Engineer: The target is a bacterial mobile element protein, possibly a single domain of it: MKTPLFVRPLTDADHDALTSGLRSSDAFTLRRCQIVLASSRGEHASAIARQLGCSEQGVRNAIAAFNRAGTAALARRSSRPATPASYRSSPPPCGNVRDAA

The starting nanobody, numbered sequentially along its chain, is: QVQLVETGGGLVQPGGSLKLSCAASGSISRIVIMGWYRQAPGKQRELVATMFGDVPTISEDSVKGRFTISRDNAKNTVYLQMNSLKPEDTAVYYCNAFRLGRSGRDYWGQGTQVTVSS

Modelled complex:
């Protein structure tokens, strides 16, 4: 049984970044903004995953990354390994953060 | 301080169409999510469709391909186009808006009845 996971309370800077990210042409940023906003209103990760058509674990990873790193988690990190090519043909990702580590 | 006004509900025969409208007014500048929920008698309210900014999503598998959410930004209005309606779509449909702030806040419309019956 998984413990419910929600995004932490949002700051004013978070609100500005999330609003801006909803207009992003980057699918990673857009999807993470959608996830964080849905979680901030109290939606469970399973409901968010169903709503967005992505994995629950991907949703949980996005929430955890945001709680840990704040708005930095909304952008792809250039130092991280690229997602395997087989995943690039999918719809916008749920913020897949499965690293080799 | 946000008002949501729903229109477009009614009685329709199976296979018919309806278009629901939800106009937002008041302190609307930080509304980032708008959407439609429905509640059939004896069931819990369920999410049907959401507009994240200008990005639509459809949450219910049973309505995918039949329902479409859209937005008119000039009118601050979201729409739910419902095609190929079935008796199981019968419910009260509620508009919802989520407004950012120090504590994010949900606003709800009054609900509009949709009845699909012969």
């Amino acid at each position: 049984m998984k413990t419910p996971l929600f995004v932490r309370p949002l700051t004013d800077a978070d609100h500005d970044a999330l609003t801006s990210g909803l207009r992003s042409s980057d699918a990673f940023t857009l999807r993470r903004c959608q996830i964080v906003l849905a979680s901030s209103r109290g939606e469970h990760a399973s409901a968010i995953a169903r709503q967005l058509g992505c994995s629950e674990q991907g949703v949980r990873n996005a929430i955890a990354a945001f709680n840990r790193a704040g708005t930095a988690a909304l952008a792809r990190r250039s130092s991280r390994p690229a997602t395997p090519a087989s995943y690039r043909s999918s719809p916008p990702p749920c913020g897949n953060v499965r690293d080799a580590a | 301080q946000v008002q949501l006004v729903e229109t477009g509900g009614g009685l329709v025969q199976p296979g018919g169409s309806l278009k629901l409208s939800c106009a937002a007014s008041g302190s609307i500048s930080r509304i980032v999510i708008m959407g439609w929920y429905r509640q059939a008698p004896g069931k819990q309210r369920e999410l049907v469709a959401t507009m994240f900014g200008d990005v639509p999503t459809i949450s219910e598998d049973s309505v995918k391909g039949r329902f479409t959410i859209s937005r008119d930004n000039a009118k601050n209005t979201v729409y739910l186009q419902m095609n190929s309606l079935k008796p199981e779509d019968t419910a009260v449909y509620y508009c919802n808006a989520f407004r950012l702030g120090r504590s994010g806040r949900d606003y709800w419309g009054q609900g509009t009845q949709v009845t699909v019956s012969s």

Analyst: All structures and binding effects here are computed predictions, and none has been tested experimentally.

Engineer: The first candidate makes Val55→Thr and Thr57→Ala in the nanobody's CDR2, and Phe98→Tyr in CDR3. How does it fare?

Analyst: It is a better predicted binder and becomes the current lead. Tyr98 still lies against the target's Arg41, and its added hydroxyl allows hydrogen bonds to the side chain and backbone of target Ser40. Position 55 trades packing on target Leu30 for a hydrogen bond to Gln34, while position 57 remains marginal. The new polar contacts plausibly help, but no substitution can be credited alone.

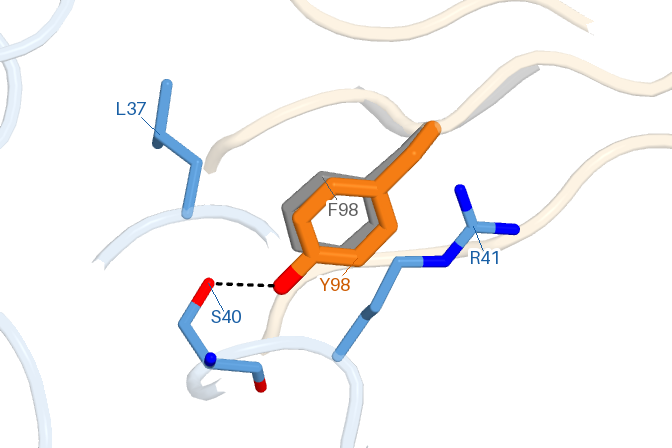
Phe98→Tyr beside target Leu37, Ser40 and Arg41, with the old side chain gray, the new one orange and target residues blue. Each close-up shows one of several predicted models, with close polar atoms joined by dashes; the text follows the consensus of the predictions, so the two can differ.

Engineer: What does Asp106→Glu in CDR3 do?

Analyst: It is predicted to impair binding severely. Asp106 forms a salt bridge with the target's Arg41, and with glutamate the model finds no reliable bound arrangement. The charge is unchanged, so the extra methylene probably spoils the geometry.

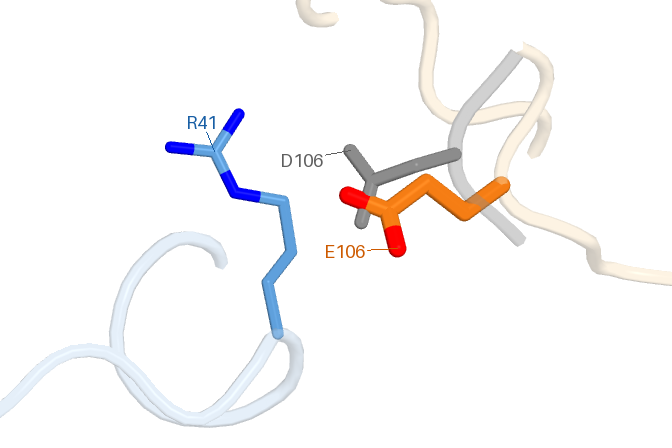
Asp106→Glu beside target Arg41.

Engineer: And Phe52→Tyr in CDR2, with Tyr98→Phe and Gly101→Ser in CDR3?

Analyst: That candidate is far less likely to bind, by the model. Phe98 stays against target Arg41 but gives up the hydrogen bonds to Ser40. Tyr52 retains the ring's packing, adds target Ala38 and hydrogen-bonds to Gln51, while the nanobody's Thr50 loses its own bond to that glutamine. Ser101 preserves the backbone bond to target His15. The lost hydrogen bonds may outweigh the gains.

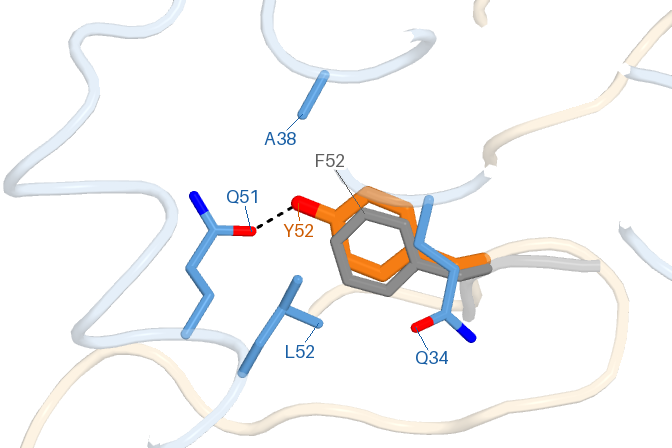
Phe52→Tyr among target Gln34, Ala38, Gln51 and Leu52.

Engineer: How about Arg30→Ser and Ile33→Trp in CDR1, plus Ala57→Thr?

Analyst: The result is a much poorer predicted binder, with no trustworthy placement on the target. In the current lead, Arg30 hydrogen-bonds to target His15 and forms a salt bridge with Asp16, a charge pairing serine cannot supply. Tryptophan may also be too bulky where Ile33 meets target Leu37. Thr57 merely restores the starting residue.

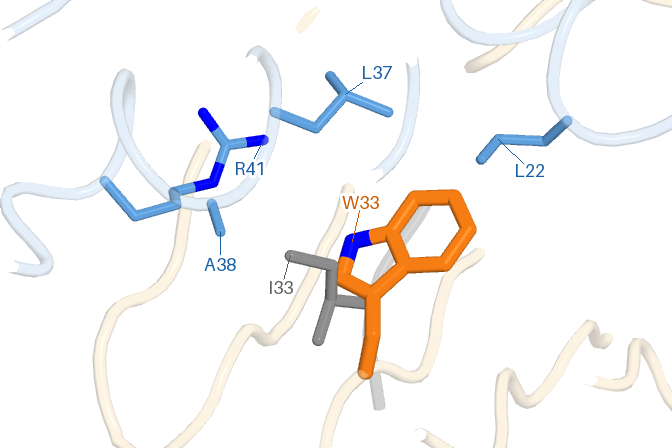
Ile33→Trp near target Leu22, Leu37, Ala38 and Arg41.

Engineer: What happens with Arg30→Tyr, Thr55→Val and, in CDR3, Leu100→Tyr?

Analyst: Binding is predicted to be greatly impaired. Tyr30 makes no lasting contact, and Val55 returns from target Gln34 to Leu30. Tyr100 keeps Leu100's packing on target His15 and hydrogen-bonds to Asp16, but leaves Leu37. The nanobody's Val32 also loses target Leu37, and hydrogen bonds from Tyr98 to target Ser40 and Gly101 to target His15 disappear. The disruption seems to spread beyond the substituted sites.

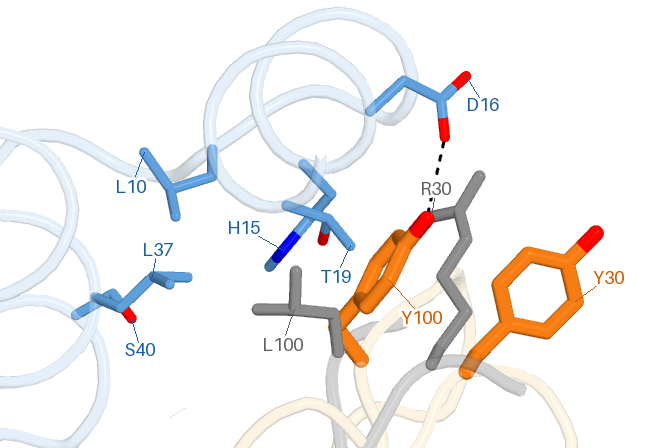
Leu100→Tyr and Arg30→Tyr near target His15, Asp16, Thr19 and Leu37.

Engineer: Take Val32→Ala in CDR1, with Phe52→Leu and Ser59→Gln in CDR2.

Analyst: By the model, this one is much less likely to bind, and its position is uncertain. Val32 normally rests on target Leu22 and Leu37, and Phe52 on target Gln34, Gln51 and Leu52. Smaller side chains could leave both patches underfilled. Ser59 only grazes target Gln51, so glutamine's role is unclear.

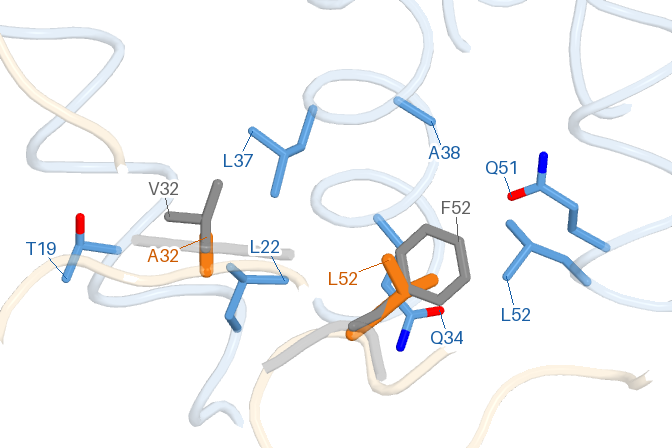
Phe52→Leu and Val32→Ala near target Leu22, Gln34, Leu37, Gln51 and Leu52.

Engineer: What of Ile33→Leu, Tyr98→Asp and Gly101→Leu?

Analyst: They give a far poorer predicted binder that settles into no dependable complex. Aspartate might seem a good partner for the target's Arg41, but it removes the ring that lies against that arginine and is probably too short to reach Ser40. The other substitutions reshape the contact with target Leu37 and add bulk beside His15, so the cause is unresolved.

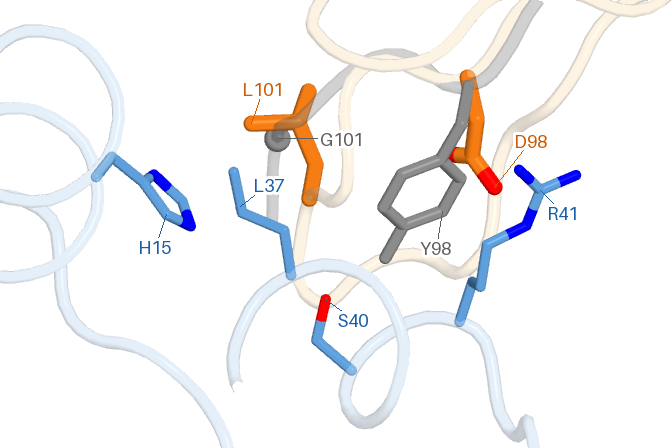
Tyr98→Asp and Gly101→Leu, superimposed on the earlier design's pose, near target His15, Leu37, Ser40 and Arg41.

Engineer: Next is Val32→Tyr, Gly53→Met in CDR2 and Leu100→His.

Analyst: These are predicted to impair binding sharply, leaving no convincing arrangement. Val32 and Leu100 both touch the target's Leu37, and Gly53 just brushes its Leu22. Tyrosine and methionine may crowd that surface, while histidine puts a polar ring against a greasy side chain.

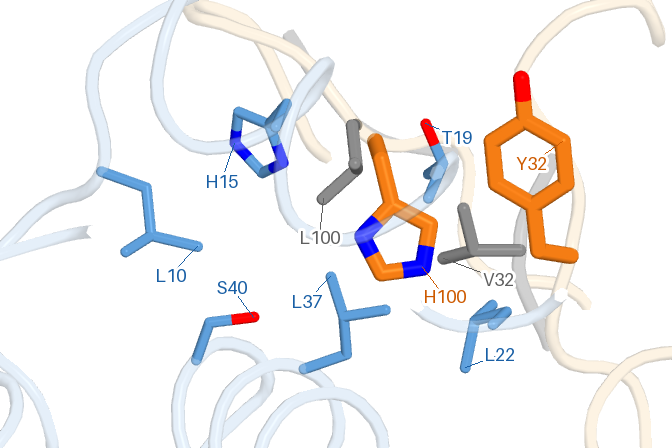
Leu100→His and Val32→Tyr near target His15, Thr19, Leu22 and Leu37.

Engineer: What comes of Phe52→Gly, Thr55→Gly and Ser59→Thr, all in CDR2?

Analyst: A much poorer predicted binder, which the model cannot place with confidence. The glycines remove the ring covering target Gln34, Gln51 and Leu52, and the hydroxyl that bonds to Gln34. They may also make the loop too flexible.

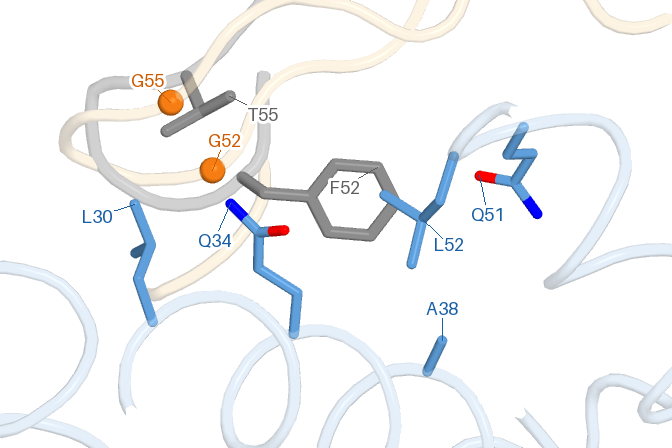
Phe52→Gly and Thr55→Gly, overlaid on the earlier design's pose, near target Leu30, Gln34, Gln51 and Leu52.

Engineer: And Phe52→Tyr combined with Gly101→Asn and Asp106→Ala?

Analyst: The model makes it far less likely to bind and offers no reliable complex. Alanine cannot form the salt bridge to target Arg41, a reasonable suspect given the glutamate result. The added hydroxyl near target Gln51 and the asparagine beside His15 could also contribute.

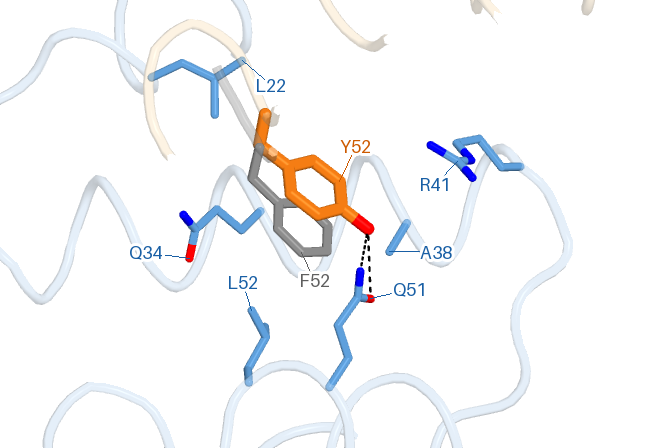
Phe52→Tyr near target Gln34, Ala38, Gln51 and Leu52.

Engineer: How do Ile33→Ala, Thr50→Gln in CDR2 and Gly53→Trp turn out?

Analyst: They are predicted to impair binding heavily, and the docking becomes uncertain. Alanine offers target Leu37 less surface than Ile33 does. Glutamine can hydrogen-bond, but may overshoot Thr50's partner, target Gln51. Tryptophan needs room beside target Leu22 that glycine does not.

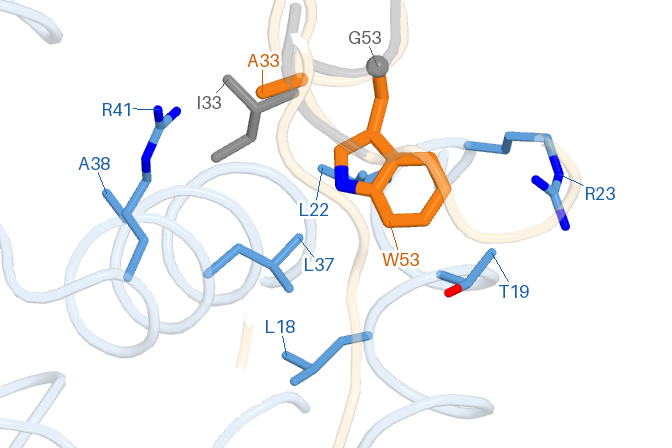
Gly53→Trp and Ile33→Ala, placed on the earlier design's pose, near target Thr19, Leu22, Arg23 and Leu37.

Engineer: Consider Thr55→Ala with Asn96→Lys and Leu100→Phe in CDR3.

Analyst: This is a far poorer predicted binder, without a credible bound position. The nanobody's Asn96 hydrogen-bonds to the target's Arg41, so lysine would put a positive charge next to another. Alanine also removes the hydroxyl that meets target Gln34, and phenylalanine may fit against His15 and Leu37 less well than leucine.

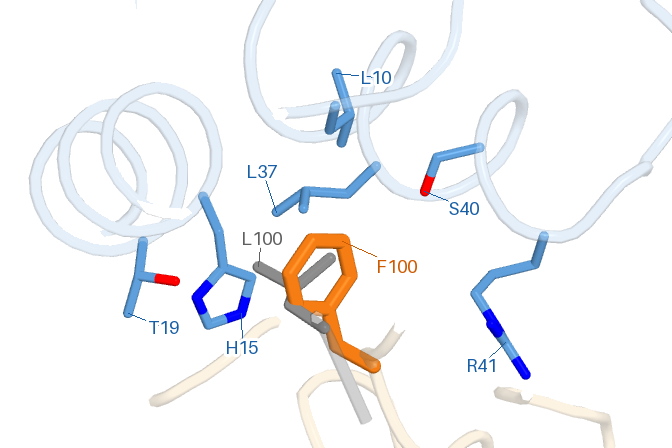
Leu100→Phe near target His15, Thr19, Leu37 and Ser40.

Engineer: What about Arg30→His, Ile33→Tyr and Gly101→Thr?

Analyst: Together they make binding much less likely, by the model, and no clear arrangement emerges. Histidine is shorter than arginine and mostly uncharged, a weak replacement opposite target Asp16. Tyrosine may crowd target Leu37, and threonine may constrain the backbone that bonds to His15.

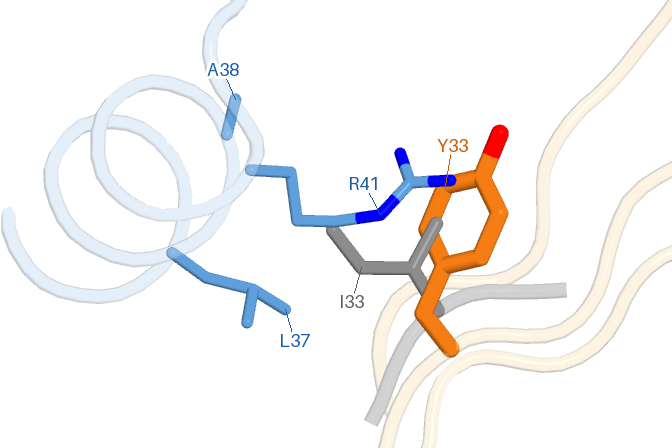
Ile33→Tyr beside target Leu37, Ala38 and Arg41.

Engineer: And Asp106→Gln alone?

Analyst: It is predicted to impair binding severely, again without a dependable complex. Glutamine is neutral and cannot form the salt bridge with target Arg41. It also shares glutamate's extra length, so the two results suggest that aspartate's short reach matters, probably along with its charge.

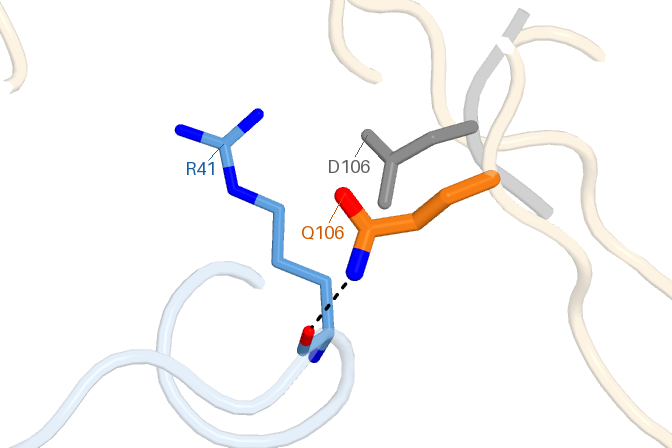
Asp106→Gln beside target Arg41.

Engineer: What does Gly104→Ser in CDR3 do?

Analyst: It yields a better predicted binder, which takes over as the current lead. Gly104 has no consistent target contact, and Ser104 only skims target His15, while the nanobody's Gly101 loses its backbone hydrogen bond to that histidine. The contacts do not explain the gain, though serine may restrict the loop usefully.

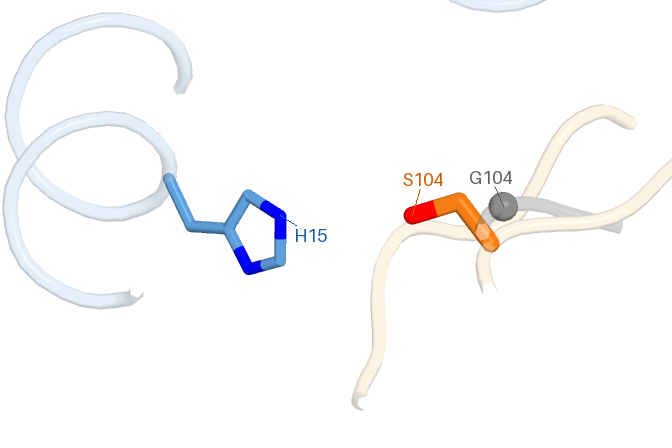
Gly104→Ser near target His15.

Engineer: With that in place, how does Gly101→Ser fare?

Analyst: Predicted binding is essentially unchanged, so the current lead keeps its glycine. Either residue only grazes target His15. Serine's neutrality here suggests that it is not the main problem in the earlier combination with Phe52→Tyr and Tyr98→Phe, although the background differs.

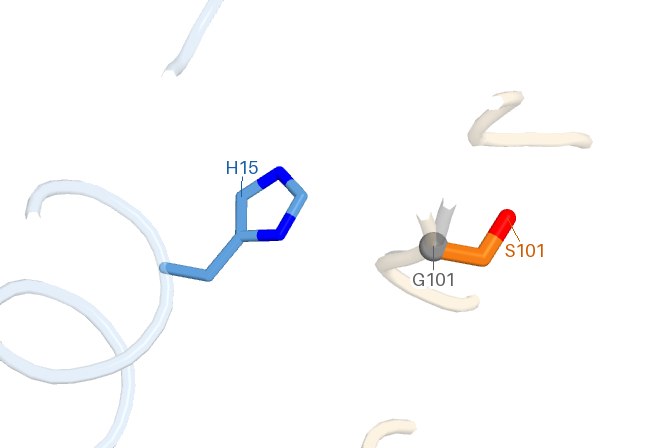
Gly101→Ser near target His15.

Engineer: Suppose Gly101→Ser comes with Val32→Gly and Leu100→Val.

Analyst: Then the candidate is far less likely to bind, by the model. Gly32 hardly reaches target Leu22 and Leu37, which Val32 packs against. Val100 still meets target His15 and Leu37, and adds a backbone hydrogen bond to His15. As Ser101 alone is neutral, suspicion falls on the other substitutions, especially the loss of valine's hydrophobic contact at 32.

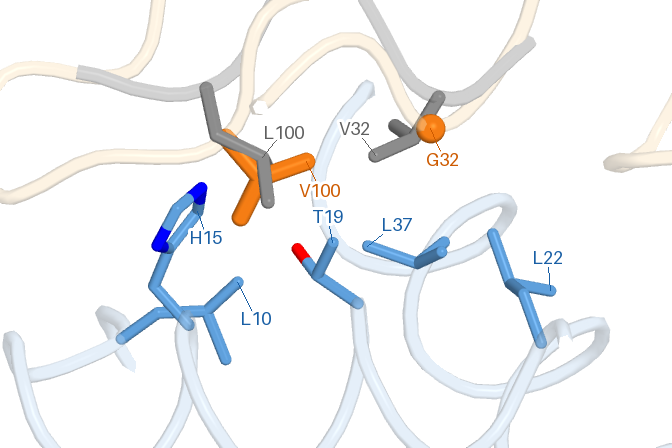
Leu100→Val and Val32→Gly near target His15, Thr19, Leu22 and Leu37.

Engineer: How about Ser59→Pro, with Arg99→Lys and Ser103→Arg in CDR3?

Analyst: These are predicted to improve binding, and all are carried into the current lead. Pro59 gives up serine's faint touch on target Gln51, and positions 99 and 103 have no persistent target contact before or after. An effect on loop shape is possible, but the contacts give no explanation.

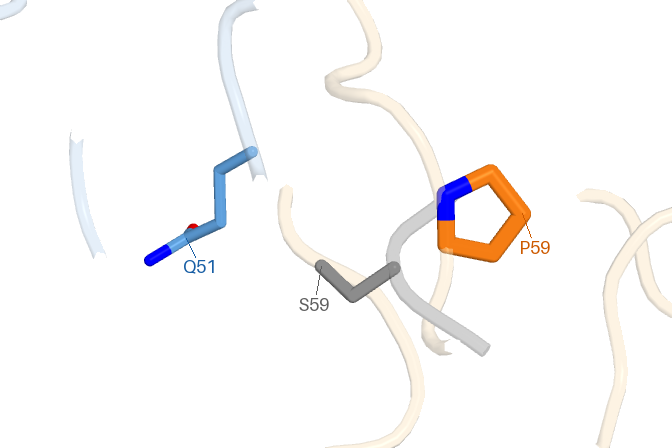
Ser59→Pro near target Gln51.

Engineer: And Pro56→Tyr and Ile58→Ala in CDR2, plus Asp106→Val?

Analyst: That makes a much poorer predicted binder, with no reliable placement. Valine removes the salt bridge to target Arg41. Ile58 packs against target Gln51 and shares a backbone hydrogen bond with it; alanine could keep the bond but offers less surface. Pro56 makes no steady contact, though it may shape the loop.

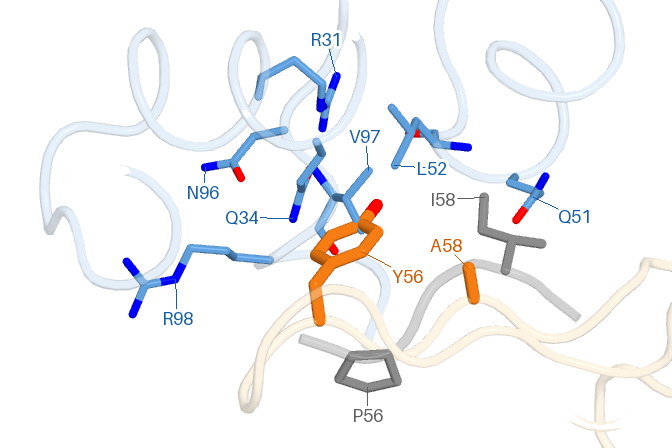
Pro56→Tyr and Ile58→Ala, superimposed on the earlier design's pose, near target Gln34, Gln51 and Leu52.

Engineer: Which design is best overall, and what does this target want?

Analyst: The best carries Val55→Thr, Thr57→Ala, Ser59→Pro, Phe98→Tyr, Arg99→Lys, Ser103→Arg and Gly104→Ser. It is a far better predicted binder than the start, with a confidently modeled interface.

Its sequence is: QVQLVETGGGLVQPGGSLKLSCAASGSISRIVIMGWYRQAPGKQRELVATMFGDTPAIPEDSVKGRFTISRDNAKNTVYLQMNSLKPEDTAVYYCNAYKLGRRSRDYWGQGTQVTVSS

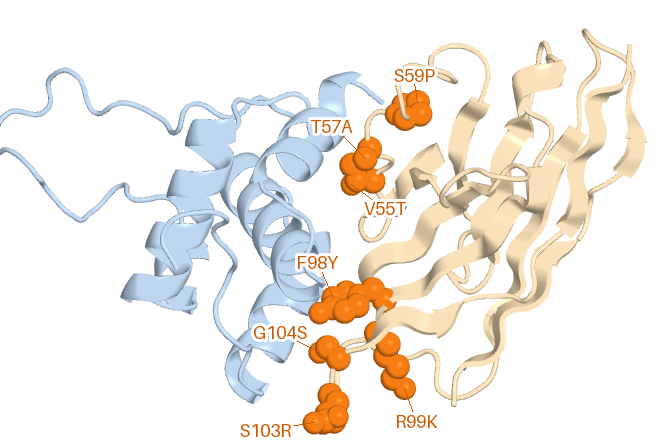
The whole final complex, with the target pale blue, the nanobody pale orange and side chains that differ from the start as orange spheres.

Analyst: The predictions favor surrounding the target's Arg41 with a short acid, Asp106, a neutral hydrogen-bonding partner, Asn96, and an aromatic ring, Tyr98, which also bonds to target Ser40. They favor a long positive side chain, Arg30, opposite target His15 and Asp16, and moderately sized aliphatic residues, Val32, Ile33 and Leu100, around target Leu37.

In CDR2, they favor Phe52's ring against target Gln34, Ala38 and Leu52. Target Gln51 takes hydrogen bonds from Thr50 and the backbone of Ile58, with packing from Ile58, Ala57 and framework Leu47. Thr55's bond to target Gln34 is absent from the final model and appears dispensable.

Most of these preferences are inferred from combined substitutions, with only Asp106 isolated among the main contacts. The predictions favor leaving that core intact and refining the loops around it. They argue against lengthening or neutralizing Asp106, placing positive charge beside target Arg41, removing Arg30's charge, and either crowding or hollowing out the patch on target Leu22 and Leu37.